The target is a WGR domain-containing protein from Bradyrhizobium valentinum.

Target sequence: MRSADVQEGFYYEKANRRGWLRLAVKVRGDTVTYIDFTGIGECTGFGRWAQRRLTLAEARAEFPREVAKISEQIAIVSAKAEATNFRARHS

Starting nanobody, numbered sequentially along the chain: QVQLVESGGGLVQAGDSLRVSCAGSGFVFELAGMGWFRQAPGKEREFVASISPRGSAYYADSVRGRFTISRDNAESMMYLQMNSLKPEDTAVYYCAAQNLLFSPRLYRGEVDYWGQGTQVTVSS

The predicted pose of the binder on its target:
Amino acid sequence: MRSADVQEGFYYEKANRRGWLRLAVKVRGDTVTYIDFTGIGECTGFGRWAQRRLTLAEARAEFPREVAKISEQIAIVSAKAEATNFRARHS
Amino acid sequence: QVQLVESGGGLVQAGDSLRVSCAGSGFVFELAGMGWFRQAPGKEREFVASISPRGSAYYADSVRGRFTISRDNAESMMYLQMNSLKPEDTAVYYCAAQNLLFSPRLYRGEVDYWGQGTQVTVSS
Repeated sequence: MRSADVQEGFYYEKANRRGWLRLAVKVRGDTVTYIDFTGIGECTGFGRWAQRRLTLAEARAEFPREVAKISEQIAIVSAKAEATNFRARHS
Repeated sequence: QVQLVESGGGLVQAGDSLRVSCAGSGFVFELAGMGWFRQAPGKEREFVASISPRGSAYYADSVRGRFTISRDNAESMMYLQMNSLKPEDTAVYYCAAQNLLFSPRLYRGEVDYWGQGTQVTVSS
């Protein structure tokens, strides 16, 4: 799919790789910030990587284990970012 | 498509309590800072309260101690519990969101998404 068609808040499955998911968090031009099972990432050409868009409900129904791993990474990313911002604001 | 939908506004008497809600969709709710702003007739839109993804809250001085902001990330909902309401709390209340904001304070100029607003009217 085209990178311009990537939407924040949707899961994307890798072309020809069942269950390899990325959650698109932020889109700026051709650059997409995403969460996968390893954490937060950023790339260009995200639309060429992705074959299929899934809502949260669709992704959870079809890929419950993979969505659970991404949910764990969301919590880790959020906690690390908040701790860093708190220290920066108080130093 | 991002949507922020407020509900729960209405007409109440001074001293009453009211809870307004915001449903968020079309973005990663649990990675967004969320907040409430309000606008009275003839005034600029002003900050009320905001809350980080993990639940750290920040309040305007005029509402601290009376209002409580909260969020339910599992349901993609944010709430504002308004107690001891005063006529000066009368305004349209707007839900606001900023993607990837991890500190508790949300600034009006940095809001990525706005709701349509819900009217709260407090009569004496």

All structures and binding effects here are computed, not measured, and may be mistaken.

Once S56T is introduced in trial 1, the nanobody is predicted to bind more weakly. Ser56, in CDR2, only grazes the target's Glu82, and the Thr56 variant cannot be placed reliably on the target. Threonine keeps the hydroxyl and adds a methyl group, and so faint a contact does not explain the loss. The starting design remains the parent sequence.

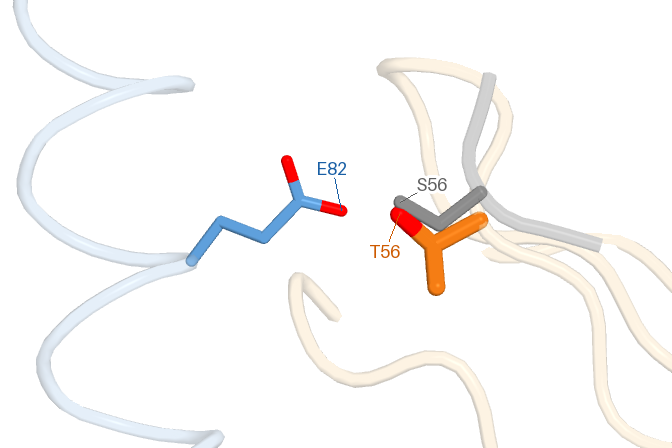
S56T beside the target's Glu82, with the old side chain in gray, the new one in orange and target residues in blue. Throughout, dashed lines are the polar contacts of just the one model drawn; the discussion ignores those that don't recur across predictions.

Against the parent sequence, Y113L in trial 2 is predicted to make a poorer binder. Tyr113, in CDR3, hydrogen-bonds to Glu8 in a target loop, whereas the variant has no dependable binding geometry. Leucine has neither the hydroxyl nor the reach of tyrosine, so losing that bond is a likely cause.

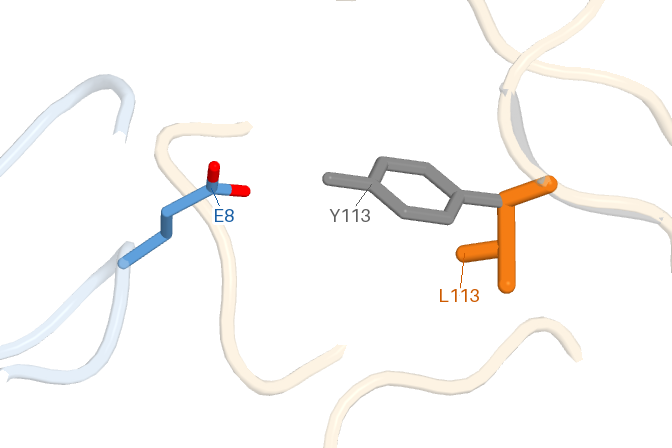
Y113L laid onto the parent's pose, with the target's Glu8.

What D112N does to predicted binding in trial 3 is reduce it. Asp112, in CDR3, sits at the fringe of the target's Lys26, and with Asn112 the complex becomes uncertain. The two side chains are almost the same size, which suggests that the negative charge is useful near the lysine even without close contact.

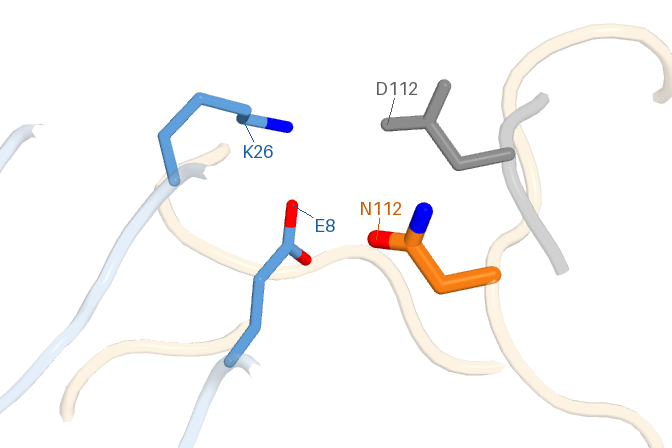
D112N with the target's Glu8 and Lys26.

Trial 4 computes F27V+S56Y against the parent sequence, and the outcome is negative for binding. Phe27, in CDR1, brushes the target's Glu8 and Gly9, while Ser56 brushes Glu82. The variant settles into no clear position. These light contacts explain little, and the effect of removing one aromatic ring cannot be separated from that of adding another.

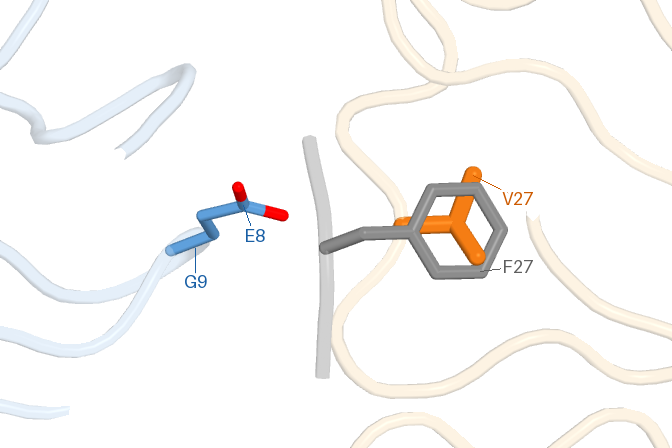
F27V laid onto the parent's pose, with the target's Glu8 and Gly9.

By the model's reckoning, the S103A variant of trial 5 is a stronger binder than the parent sequence. Ser103, in CDR3, hydrogen-bonds to the target's Arg89 and rests against it, while Ala103 makes only a glancing contact with Asn85. The contacts alone do not account for the gain, though giving up the hydroxyl may let CDR3 sit differently against this target loop. S103A is carried forward.

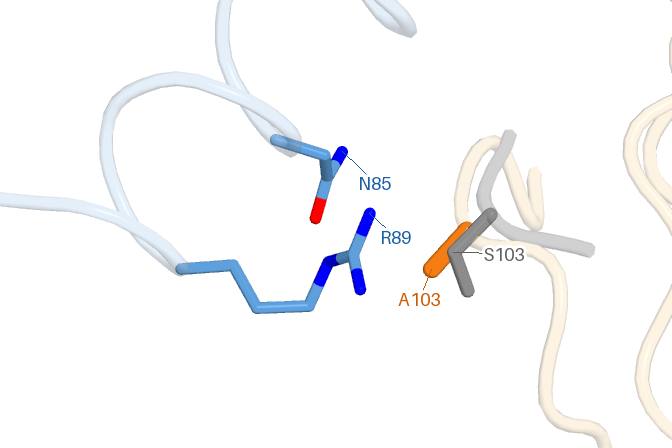
S103A with the target's Asn85 and Arg89.

With S52T introduced in trial 6, the nanobody becomes a tighter binder in the prediction. Ser52, in CDR2, hydrogen-bonds to Glu82 on the target's helix. Thr52 keeps that bond and also packs against the glutamate, so the extra methyl group probably adds close contact without costing the polar one. S52T joins S103A in the parent sequence.

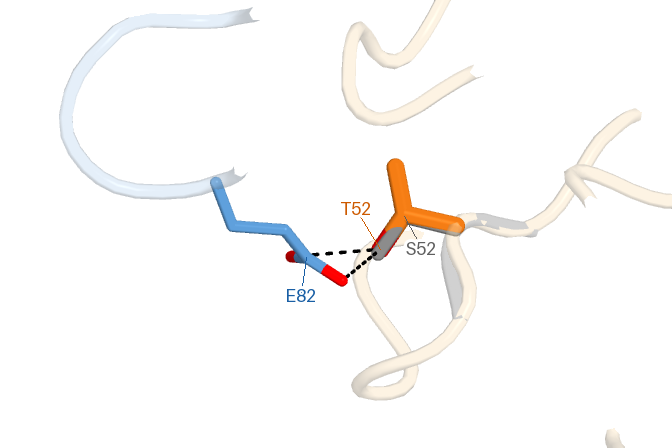
S52T with the target's Glu82.

Relative to this new parent, L31N+F102I in trial 7 is expected to leave a far poorer binder. Leu31, in CDR1, lies against the target's Val25, Ile35, Ile74 and Ser78, a largely nonpolar patch where strands meet helix. Phe102, in CDR3, covers the target's Ser78, Ala81, Glu82 and Phe86, and its backbone hydrogen-bonds to that of Phe86. No reliable complex emerges for the variant. A polar amide suits the first site poorly and isoleucine lacks the broad ring that fills the second, so either could be responsible.

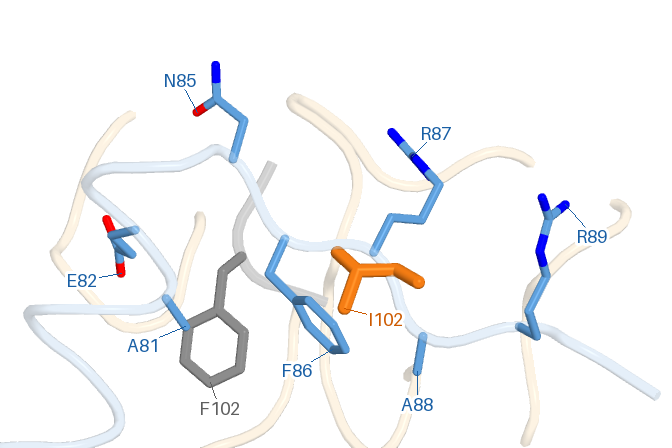
F102I laid onto the parent's pose, with target residues including Ala81, Glu82 and Phe86.

In trial 8, what N99T does to modelled binding is reduce it sharply. Asn99, in CDR3, hydrogen-bonds to the target's Glu8 and to the backbone of Val25, and lies against Lys26. Thr99 only skims those residues, and the neighboring binder residue Leu100 loses its packing with Lys26. In this setting, the shorter side chain seems unable to reach the amide's partners and gains nothing in exchange.

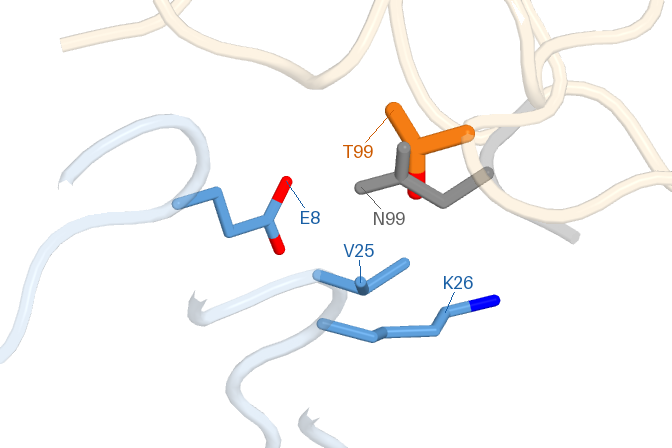
N99T with the target's Glu8, Val25 and Lys26.

For F27H+L101E in trial 9, the computed outcome is strongly negative for binding. Phe27 has only its light contact with the target's Glu8 and Gly9, while Leu101, in CDR3, leans on the target's Arg87. The variant's position on the target is unresolved. Glutamate might seem a natural partner for arginine, but leucine's nonpolar contact may be worth more here, or the histidine may be at fault.

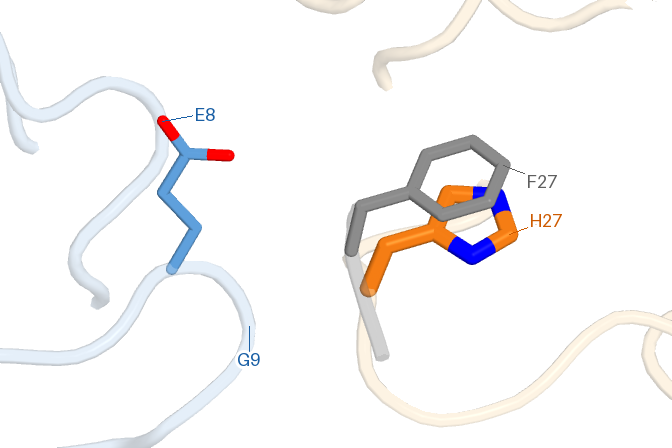
F27H with the target's Glu8 and Gly9.

The model reckons the N99F+Y113F variant of trial 10 a much weaker binder than the parent sequence. Asn99 and Tyr113 both hydrogen-bond to the target's Glu8, and Asn99 also bonds to the Val25 backbone. Phenylalanine side chains can make none of these bonds, and no convincing complex forms. Stripping Glu8 of its partners is a plausible cause, as is crowding by a ring at position 99.

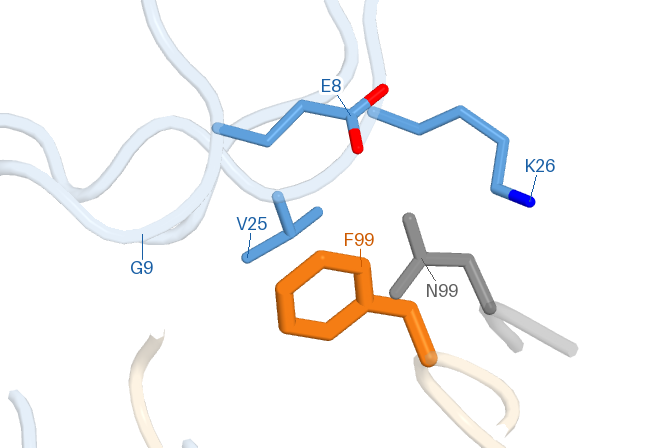
N99F with the target's Glu8, Gly9, Val25 and Lys26.

Once L31N+T52A is introduced in trial 11, predicted binding becomes far weaker. Leu31 gives way to a polar residue at the target's Val25, Ile35 and Ile74 patch, and Ala52 lacks the hydroxyl with which Thr52 bonds to Glu82. The variant cannot be located on the target with any certainty. L31N has now appeared in two heavy losses, which casts suspicion on it without isolating it.

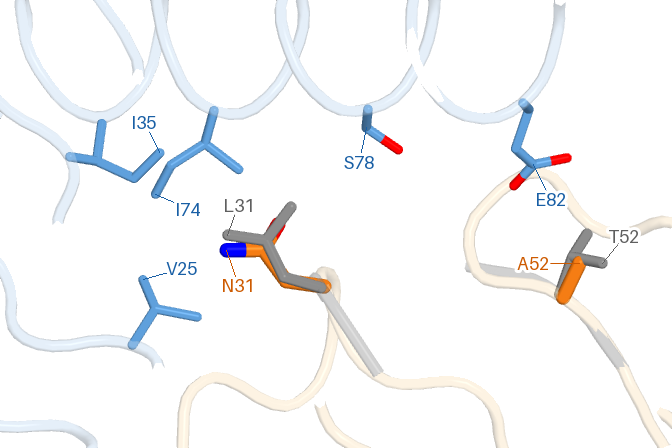
L31N+T52A laid onto the parent's pose, with the target's Val25, Ile35, Ile74, Ser78 and Glu82.

Against the parent sequence, F102L+R105P in trial 12 is predicted to give a much poorer binder. Phe102 spans the target's helix and Phe86, while Arg105, also in CDR3, makes a backbone hydrogen bond to the target's Arg87. The variant has no well-defined binding mode. Leucine offers less surface than phenylalanine, and proline restricts the backbone and removes its amide hydrogen, so both mutations could unsettle the loop.

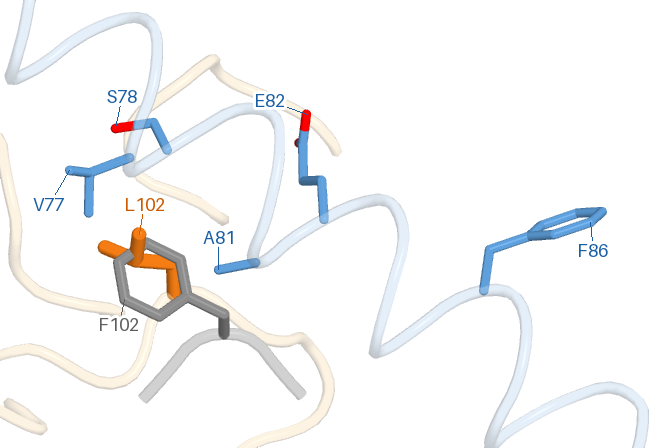
F102L with the target's Val77, Ser78, Ala81, Glu82 and Phe86.

What L100Y does to computed binding in trial 13 is cut it severely. Leu100 nestles among the target's Val25, Lys26, Thr33 and Ala88, with a hydrogen bond between its backbone and that of Ala88. With Tyr100, the placement is no longer trustworthy. This single mutation suggests a snug site between strands and loop that takes leucine but not a longer, rigid ring with a polar tip.

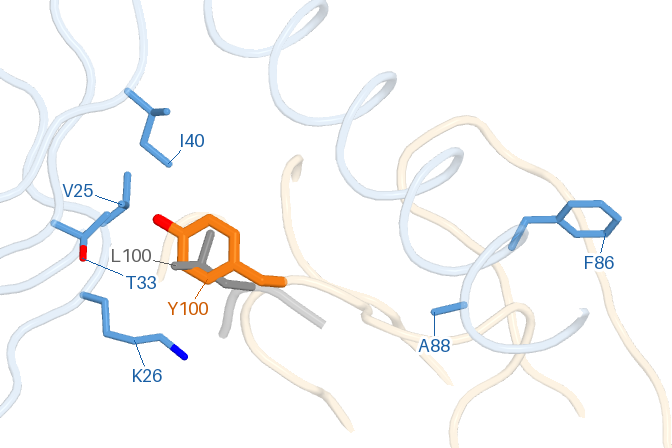
L100Y with target residues including Val25, Lys26, Thr33 and Ala88.

Trial 14 computes Q98A+N99T against the parent sequence, with an outcome positive for binding. Gln98, in CDR3, is in marginal contact with the target's Arg87 and Ala88, and Ala98 just reaches His90. Thr99 gives up the asparagine's bonds to Glu8 and Val25, but hydrogen-bonds to Lys26 and packs against it. The binder's Ala103 also gains contact with Arg87.

N99T alone was a large loss in this same parent, so Ala98 changes how threonine fares, perhaps by giving CDR3 room to resettle. Q98A is untested alone, so the gain belongs to the pair, and both mutations are carried forward.

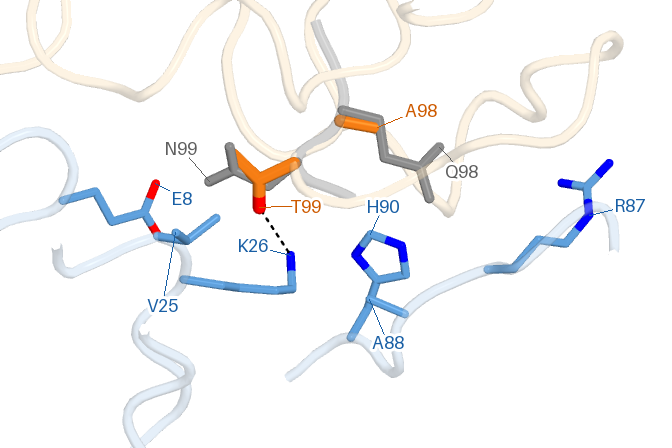
Q98A+N99T with the target's Glu8, Val25, Lys26, Arg87, Ala88 and His90.

By the model's reckoning, F27L+E30Y in trial 15 makes a weaker binder than the updated parent. In CDR1, Leu27 loses Phe27's faint contact with the target's Glu8 and Gly9. Glu30 only borders the target's Ile74 and Ser78, whereas Tyr30 packs against Ile74 and makes a backbone hydrogen bond to Ser78. Elsewhere, the binder's Val28 loses its packing with Val25, and Thr99 its packing with Lys26. The new hold on the helix appears to come at the expense of the strand.

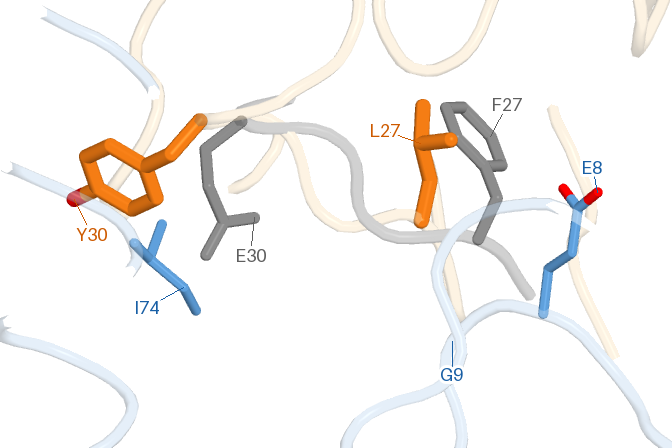
F27L+E30Y with the target's Glu8, Gly9 and Ile74.

With A103L+D112P introduced in trial 16, the nanobody is predicted to become a far weaker binder. In the parent sequence, Ala103 fits against the target's Asn85 and Arg87, and Asp112 now forms a salt bridge with Lys26 and a hydrogen bond to His90. The variant finds no credible fit. Leucine may be too bulky for the alanine's place, while proline removes the carboxylate and constrains CDR3, and their shares of the loss are unknown.

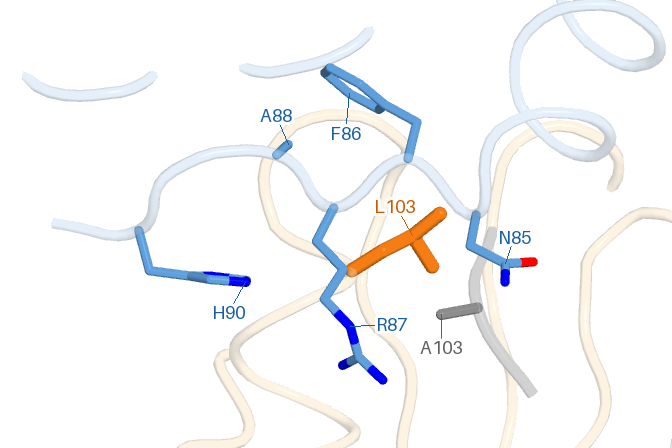
A103L laid onto the parent's pose, with the target's Asn85, Phe86, Arg87, Ala88 and His90.

Against the parent sequence, P53I in trial 17 is expected to leave a much poorer binder. Pro53, in CDR2, has little contact with the target's Ser78 and Glu82, yet Ile53 leaves the complex in doubt. Lost contacts hardly explain this. Proline may instead shape the turn that presents its neighbors, Thr52 and Arg54, to Glu82.

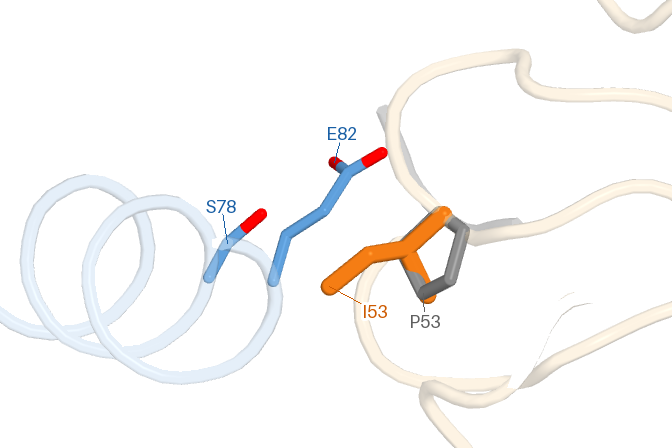
P53I with the target's Ser78 and Glu82.

The best design is the one from trial 14, carrying S52T+Q98A+N99T+S103A. It is predicted to bind far better than the starting nanobody, and its interface is modelled with confidence.

Final sequence: QVQLVESGGGLVQAGDSLRVSCAGSGFVFELAGMGWFRQAPGKEREFVASITPRGSAYYADSVRGRFTISRDNAESMMYLQMNSLKPEDTAVYYCAAATLLFAPRLYRGEVDYWGQGTQVTVSS

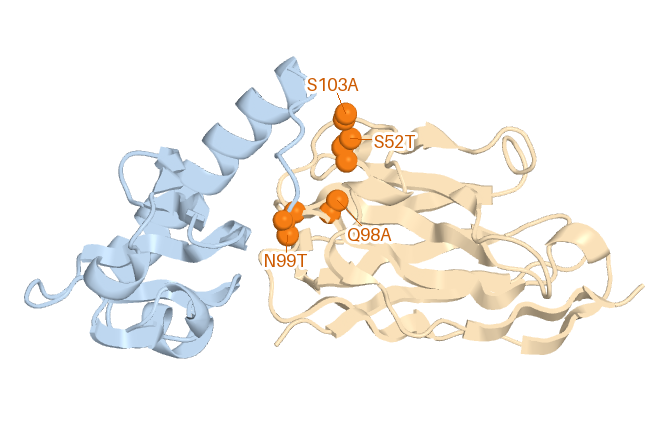
The whole final complex, with the target in pale blue, the binder in pale orange and the side chains that differ from the start as orange spheres.

For this target, the predictions favor nonpolar side chains over the strands and the adjoining helix. The binder's Val28 covers Leu23 and Val25, Leu31 bridges Val25 and Ile74, Leu100 fits between Val25, Thr33 and Ala88, and the ring of Phe102 lies across Ser78, Ala81, Glu82 and Phe86.

The target's charged residues favor complementary partners. Glu82 takes a hydrogen bond from Thr52 and a salt bridge from Arg54, with Pro53 kept between them. Lys26 pairs with Asp112 and with Thr99, the latter favored only alongside Ala98, and Glu8 takes the hydroxyl of Tyr113. Along the target loop from Asn85 to His90, the binder's Leu100, Phe102 and Arg105 make backbone hydrogen bonds, while Leu101, Tyr107 and a small Ala103 pack against Arg87, and Glu110 forms a salt bridge with it.

The predictions argue against tyrosine at binder position 100, leucine at 113, isoleucine at 53, threonine at 56 and neutralizing Asp112. Less certainly, because these mutations were only tried in pairs, they also disfavor a polar residue at 31, aliphatic replacements for Phe102, replacing Phe27, extra bulk at 99 or 103, and proline at 105 or 112.